The surface this binder covers is a helical face of a sigma24 family protein from Mucilaginibacter, a specialized sigma factor of RNA polymerase. Hydrophobic side chains run along it, interspersed with arginines and lysines. The binder is an 85-residue minibinder that meets this face mainly with its first helix, with further contacts from its second. All structures here are computed, and every verdict on binding comes from a predicted interface rather than a measurement.

Target sequence: MDRDAFDTIYKSYWLPIYNSAFKRLFDPQKASEITQEAFFQLWLSKEQVNAEDVIIFLLKAVRNEVVMLMKKECIYIINPPRMLFEHLPLPGAN

Starting design: NLSPEGQAGVKELEDRLDKLVEAFRKAKALAKKATPEQARNIANALETILNGEAGEPEGRKKLDDYLSKLTPEIQQAIKEQEANF

Backbone model:
Amino acid sequence: MDRDAFDTIYKSYWLPIYNSAFKRLFDPQKASEITQEAFFQLWLSKEQVNAEDVIIFLLKAVRNEVVMLMKKECIYIINPPRMLFEHLPLPGAN
Amino acid sequence: NLSPEGQAGVKELEDRLDKLVEAFRKAKALAKKATPEQARNIANALETILNGEAGEPEGRKKLDDYLSKLTPEIQQAIKEQEANF
Repeated sequence: MDRDAFDTIYKSYWLPIYNSAFKRLFDPQKASEITQEAFFQLWLSKEQVNAEDVIIFLLKAVRNEVVMLMKKECIYIINPPRMLFEHLPLPGAN
Repeated sequence: NLSPEGQAGVKELEDRLDKLVEAFRKAKALAKKATPEQARNIANALETILNGEAGEPEGRKKLDDYLSKLTPEIQQAIKEQEANF
């Protein structure tokens, strides 16, 4: 698809896709970030995705981003990333 | 403007996403009530499932080992949600 077709798709689907993410996360910033990522993935795949498949593609992208976010939140609550901070230089540790 | 097949596909994806989100919420709630050791085993079990490892014999053994260190209540809750991940 070309730029004009993508812009039309973006205007048509942004709100439904945002609402799909928001109703699961209840976080406007994360829902917006996931929506932007879904459309970025669509743009990268624009040569492979037919217009009739766009909504399914976007919803699958939202699902994948929600899974990644919820997996990360689940892991961080259960097993905080202490090891990441152990690898960072401390003041005066040169 | 979706066909009936397209509308059904959207509904299925949204229904599956609702089930997946609920499975994560239940796992998170279990981990918050758990001891640190139990929480670690819950996280390891979920990672084994999410990575697709539970479909292989060695991954299944790994999953069963993590689950064996949990109370029967927590084991059952994870097993009930396994298909939703």

Replacements are always in the binder. Each variant is built on and compared with the working design, the best one so far.

The first variant is G9A/R25K/K28M/A43I. On the first helix, G9 grazes target I56, R25 hydrogen-bonds to the backbone of target R24, and K28 lies against target I77. On the second, A43 meets target I78. The model says this set greatly strengthens the interface, and it becomes the working design. A9 now rests on target I56, M28 keeps I77, and I43 spans C74, I77 and I78, while K25 gives up the hydrogen bond. More nonpolar surface against the target's isoleucines is a plausible reason, though no replacement can be credited alone.

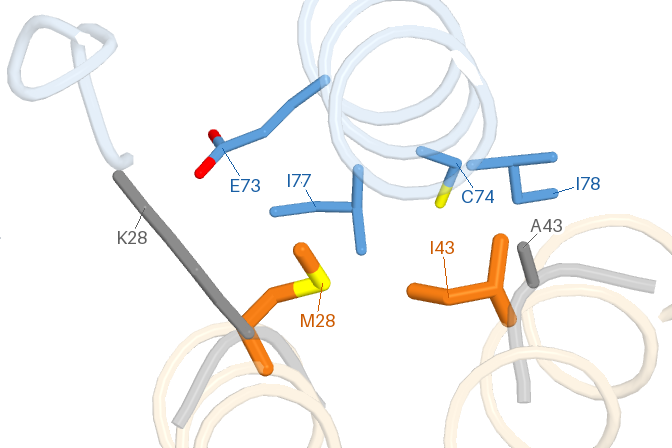
K28M and A43I near target C74, I77 and I78, with old side chains gray, new ones orange and target residues blue. These views use one predicted model apiece and draw its polar contacts as dashes; the text goes by what most predictions agree on, which may be fewer bonds.

L17F/L20V changes neighboring leucines on the first helix. L17 sits against target R24, R63 and V66, and L20 against R63 and M70. Predicted binding after these replacements is about unchanged, so the working design stays. F17 additionally reaches target V62, V20 only brushes V67, and the binder shifts position. A gain from the ring may be offset by the shorter valine.

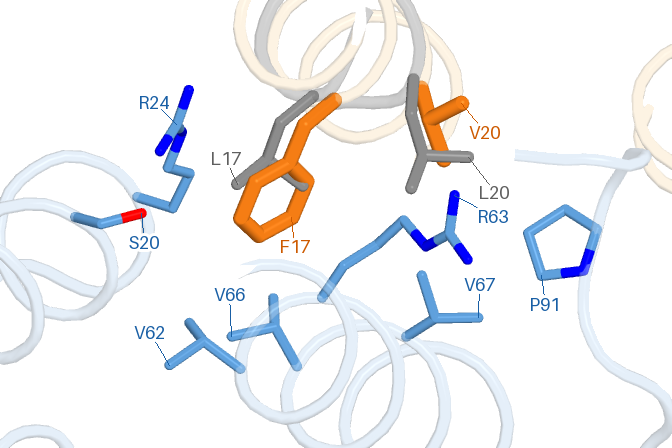
L17F and L20V among target R24, V62, R63, V66 and V67.

L17W/K25H replaces the same L17, along with K25, which only skims target G92. With these installed, the binder is predicted to be far inferior. W17 touches the same target residues as phenylalanine did, H25 finds no lasting partner, and binder L20 loses target R63. The indole may be too bulky here, although the contacts alone do not show that.

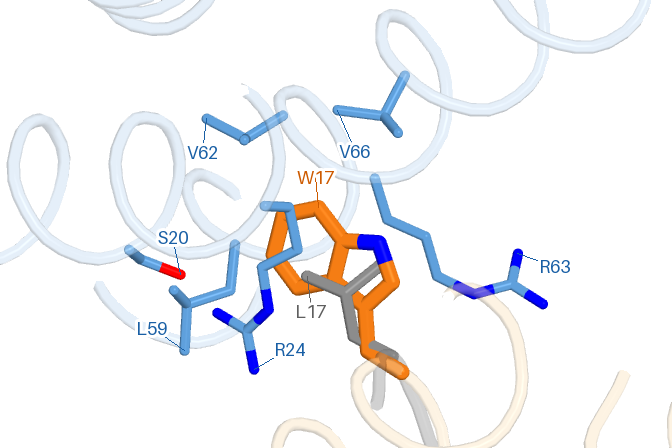
L17W beside target R24, V62, R63 and V66.

In D18N/M28L, the outgoing D18 forms a salt bridge with target R24, and M28 lies on target I77. Once altered this way, the binder is expected to bind as before, and the variant is not kept. N18 hydrogen-bonds to target R24, while L28 touches E73 and I77. Each preserves its predecessor's partner, which suggests that a neutral polar group can serve at 18 and another aliphatic one at 28.

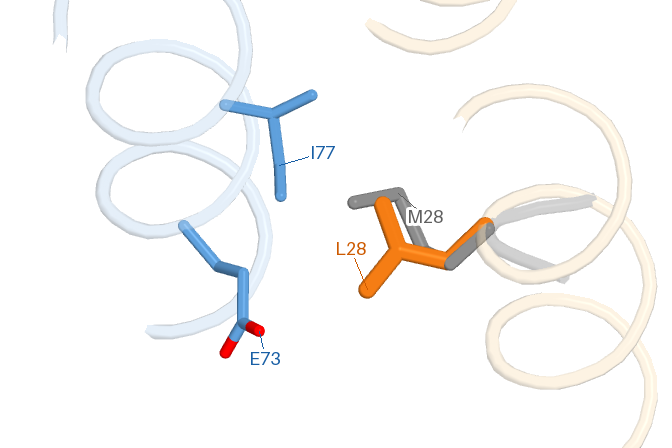
M28L next to target E73 and I77.

L2M/L50I/N51D/F85W alters both terminal loops and the second helix. L2 touches target I55, L50 covers V67, M70 and K71, N51 hydrogen-bonds to K71, and F85 grazes R63. In the model, the binder ends up binding much worse. M2 keeps target I55, D51 gains a salt bridge to K71, and W85 contacts R63 and V67, but I50 retains only K71. Losing the hydrophobic partners of position 50 may outweigh the additions.

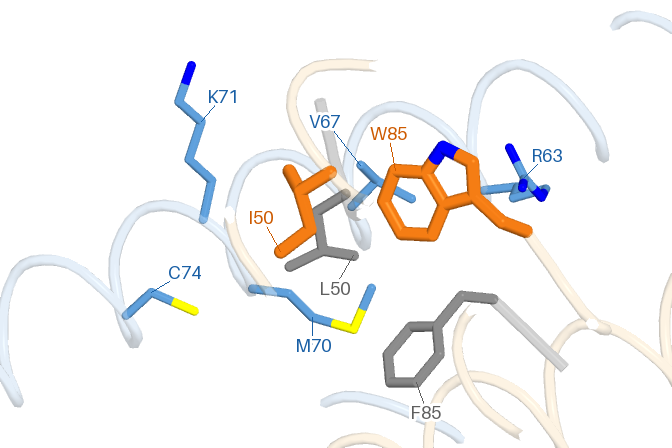
L50I and F85W around target R63, V67, M70 and K71.

E14W/L50V also replaces L50, together with E14, which hydrogen-bonds to target S20 and the R24 backbone and forms a salt bridge with R24. Carrying this pair, the binder is predicted to attach far less firmly. W14 lies against target S20, R24 and L59 without those polar bonds, V50 has no stable contact, and the binder moves. Each helix appears to lose an anchor, and either loss could explain the result.

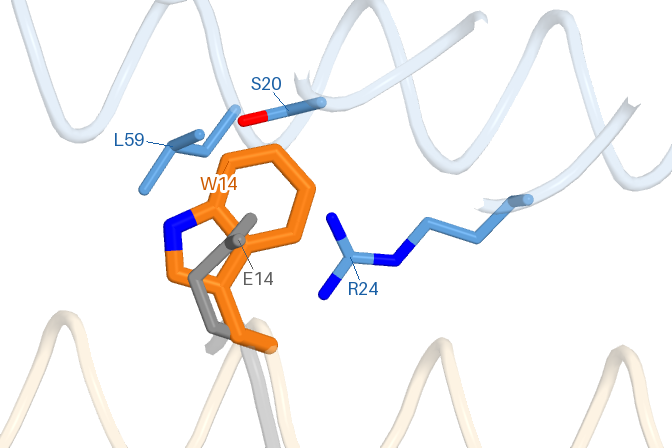
E14W against target S20, R24 and L59.

R16M/L17Y replaces R16, which is in faint contact with target R63, and L17, between target R24, R63 and V66. The model says the pair severely weakens the interface. M16 remains peripheral, and Y17 reaches target V62 like the other aromatics. Elsewhere, binder L13 loses target L59 and binder L50 loses V67. The tyrosine hydroxyl may be hard to accommodate beside the target's valines, but its effect is not separated from that of R16M.

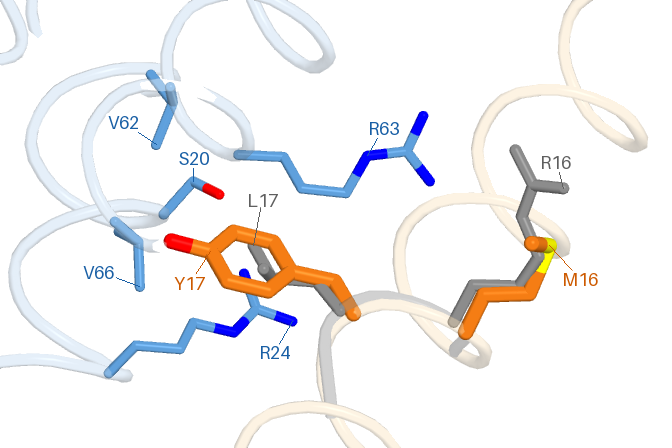
L17Y and R16M near target R24, V62, R63 and V66.

L17Q/L20V/F24A/E47Y involves both central leucines, which together cover target R24, R63, V66 and M70. It also replaces F24, lying on target M70, E73 and C74, and E47, which touches C74. Computed binding after this change is sharply reduced. Q17 lacks the contact with target V66, V20 falls away, A24 keeps only M70, and Y47 lies against K71. Stripping so much hydrophobic surface from the first helix is the likely cause.

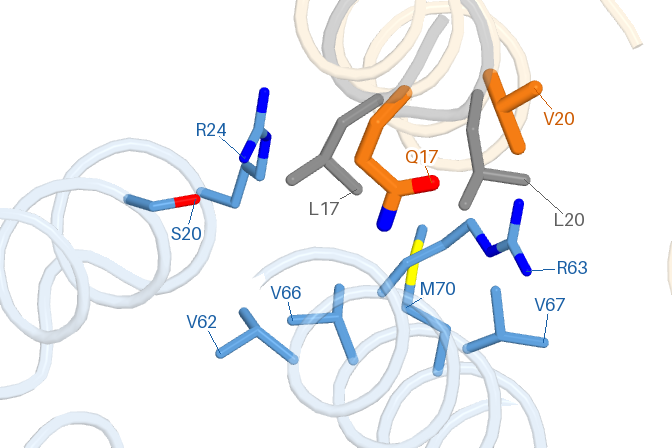
L17Q and L20V facing target R24, R63, V66, V67 and M70.

L17F/I43A pairs phenylalanine with a return to the starting alanine. The outgoing L17 touches target R24, R63 and V66, and I43 touches C74, I77 and I78. With both installed, the binder is predicted to be superior, and this becomes the working design. F17 adds target V62, A43 keeps all of isoleucine's partners, and binder R40 and N44 now reach target I78. The ring may fill its site better, and alanine may let the second helix approach more closely. Since the earlier L17F variant was neutral, the accompanying replacement seems to matter.

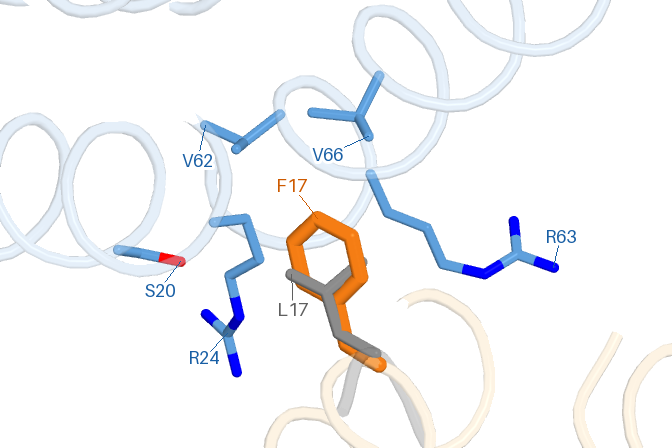
L17F among target S20, R24, V62, R63 and V66.

L13S/R40K replaces L13, which rests on target L59 and K60, and R40, which rests on I78. Once these are in place, the binder is expected to bind much more loosely. S13 merely brushes target I56 and L59, and K40 hardly reaches I78. Serine is probably too small and polar to cover this nonpolar patch, though the loss at 40 may contribute.

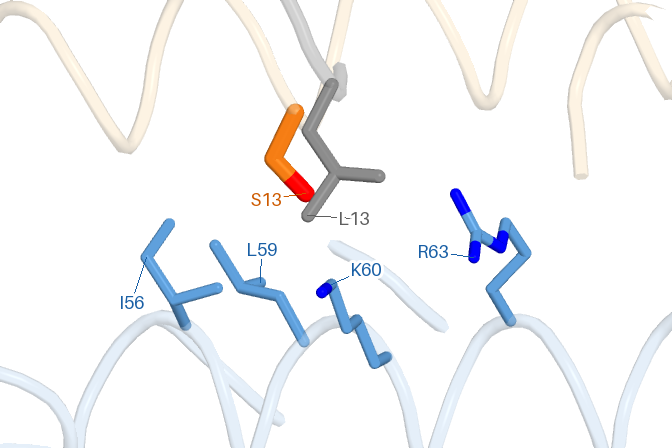
L13S near target I56, L59, K60 and R63.

In A9L/F17D/R40Y/F85V, the outgoing A9 skims target I56, F17 sits among R24, V62, R63 and V66, R40 meets I78, and F85 now rests on V67. The binder ends up with far worse predicted binding. D17 forms a salt bridge with target R63 but abandons both valines. L9 and Y40 make only glancing contact, V85 makes none that lasts, and the binder shifts. Despite its flanking arginines, the site around 17 seems to favor nonpolar bulk over a complementary charge.

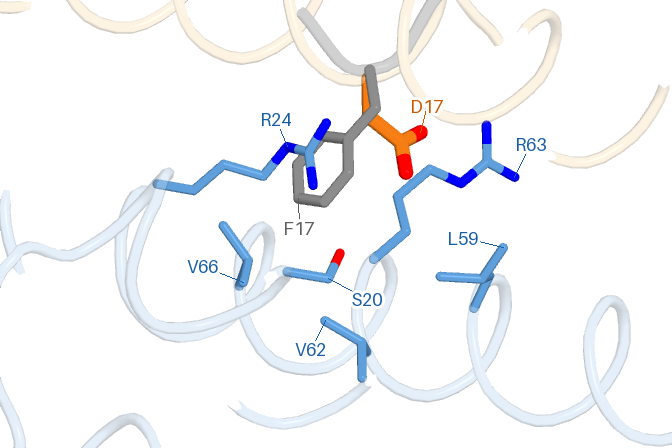
F17D between target R24 and R63, with V62 and V66 nearby.

E14R/K25E/A43Q/F85L replaces E14, with its polar bonds to target S20 and R24, and K25, which grazes R24. It also changes A43, against target C74, I77 and I78, and F85, on V67. Carrying these, the binder is modelled as attaching much less firmly. R14 loses the polar bonds and brings a positive charge near target R24, a likely penalty that the marginal E25 does not offset. Q43 trades target I78 for I75, while L85 keeps V67.

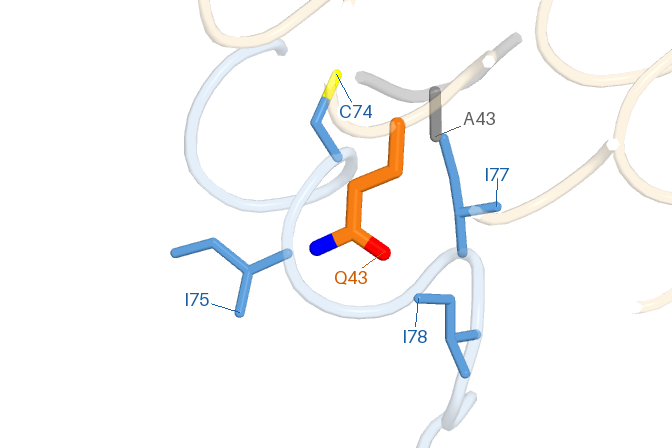
A43Q beside target C74, I75, I77 and I78.

L46F/F85H replaces L46, which lies against target C74 from the second helix, and F85, on target V67. The model says this weakens the interface. F46 only grazes target C74, binder F24 loses that cysteine too, and H85 has no steady partner. The larger ring may disturb the fit around the cysteine, or the lost terminal contact may be responsible.

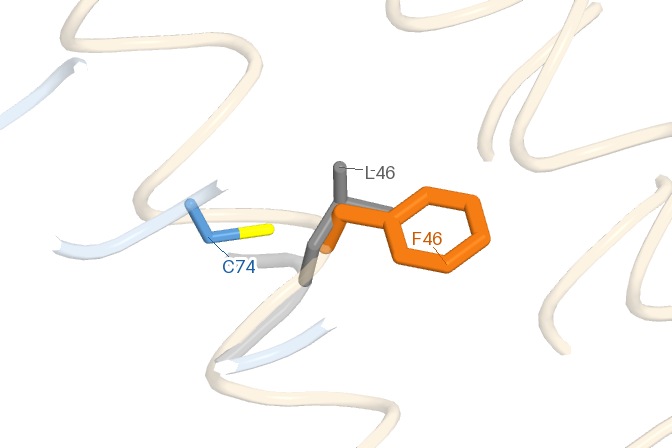
L46F next to target C74.

L20E/A31E changes residues now at the margin of the interface: L20 lightly touches target R63, V67 and M70, and A31 brushes I77. Predicted binding after these replacements is greatly reduced. E20 gains a salt bridge with target R63, and E31 skims C74 through I77. The binder shifts, however, and its D18 loses a salt bridge to target K23 while its M28 leaves I77. Carboxylates may be costly beside these largely nonpolar surfaces.

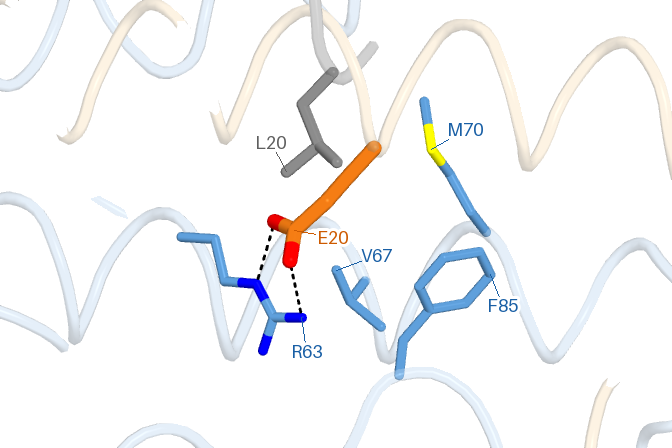
L20E near target R63, V67 and M70.

R40E/L50T replaces R40, against target I78, and L50, across target V67, M70 and K71. With this pair installed, the binder is expected to prove far inferior. E40 scarcely touches target I78. T50 keeps V67 and hydrogen-bonds to K71 but loses M70. Isoleucine, valine and threonine all branch close to the backbone and all miss target M70, so leucine's shape may matter, though none was tried alone.

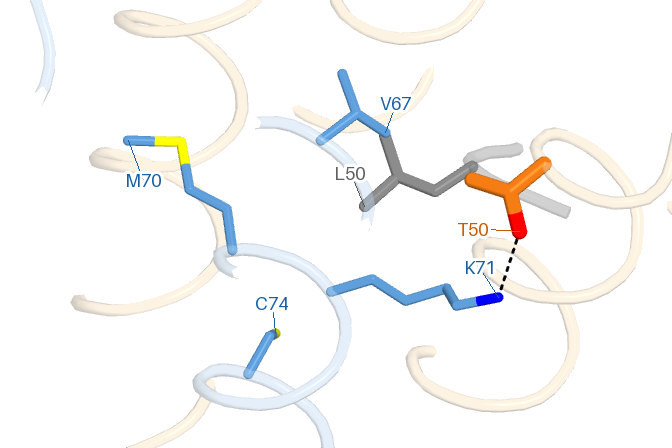
L50T facing target V67, M70 and K71.

K25Q/N44V replaces K25, at the fringe of target R24, and N44, which touches target I78. Once they are introduced, the binder is predicted to bind as before, and the working design stands. Q25 lies against target G92 and V44 keeps I78. Both positions seem to allow some change of chemistry.

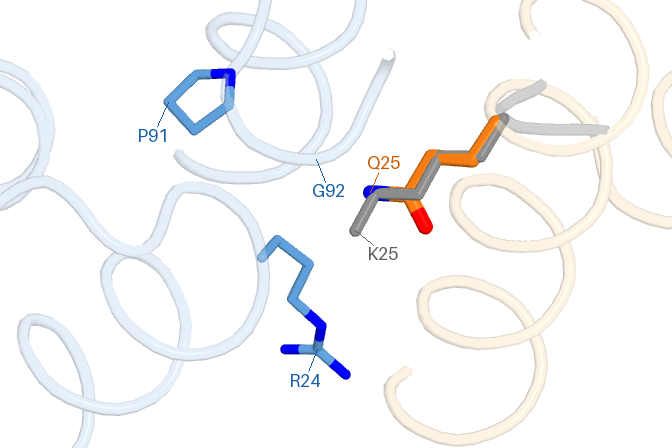
K25Q near target R24, P91 and G92.

In A9E/V10P/E47Q/F85Y, the outgoing A9 grazes target I56, V10 covers I55, I56 and L59, E47 brushes C74, I75 and I78, and F85 rests on V67. In the model, the binder ends up binding about as well as before, so nothing is carried forward. P10 keeps only target I56, and E9 and Y85 touch the target lightly. Q47 meets target C74 and hydrogen-bonds to the K71 backbone. That bond may offset the losses, or these positions may simply matter less.

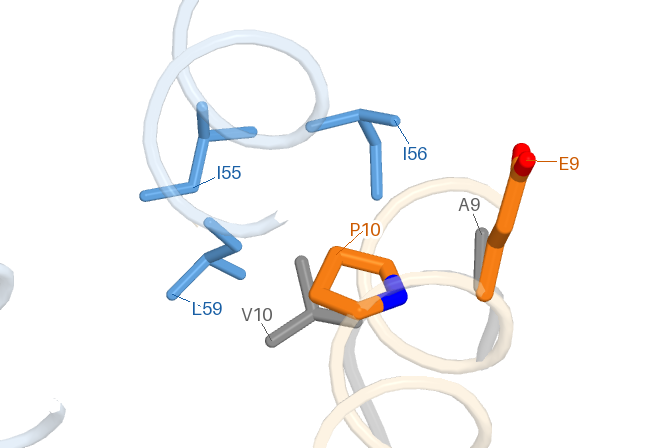
V10P and A9E beside target I55, I56 and L59.

F24I/N51F replaces F24, spread over target M70, E73 and C74, and N51, hydrogen-bonded to target K71. Carrying both, the binder is predicted to attach far less firmly. I24 keeps only target M70, and F51 leans on K71 without the hydrogen bond. Binder A43 also loses target C74, and binder L50 loses M70. The ring at 24 may support this whole cluster, although the lost polar bond could matter too.

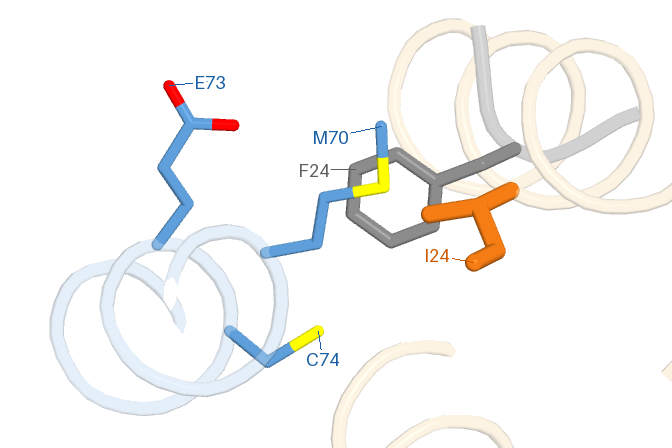
F24I against target M70, E73 and C74.

The best design overall is the working design reached with L17F/I43A, which differs from the start by G9A/L17F/R25K/K28M. Its predicted binding is far better than the starting design's, and its interface is modelled with confidence.

Final design: NLSPEGQAAVKELEDRFDKLVEAFKKAMALAKKATPEQARNIANALETILNGEAGEPEGRKKLDDYLSKLTPEIQQAIKEQEANF

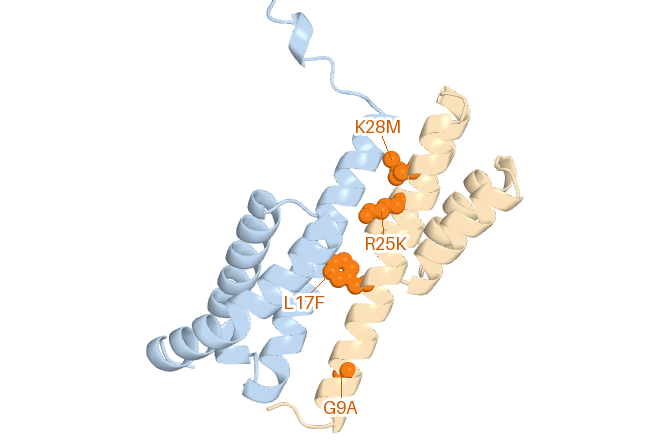
The whole final complex, with the target pale blue, the binder pale orange and the side chains that differ from the start as orange spheres.

The predictions favor a hydrophobic stripe along the binder's first helix, though every variant combines replacements and each preference is an inference. Binder L13 covers target L59 and K60, F17 fits among R24, V62, R63 and V66, F24 spans M70, E73 and C74, and methionine or leucine at 28 meets I77. On the second helix, the models favor L50 across target V67, M70 and K71, with L46 on C74, and alanine is large enough at 43. The main polar anchor appears to be binder E14 on target S20 and R24, supported by aspartate or asparagine at 18 and by N51 on target K71.

The predictions argue against tryptophan, tyrosine or polar side chains at binder position 17, smaller residues at 13 and 24, beta-branched ones at 50, and giving up the glutamate at 14. New salt bridges from 17, 20 or 51 all come in variants with much weaker predicted binding, so the target's positive charges seem a poor reason to surrender hydrophobic contact. Binder positions 9, 10, 25, 44 and 47 appear to leave more room for variation.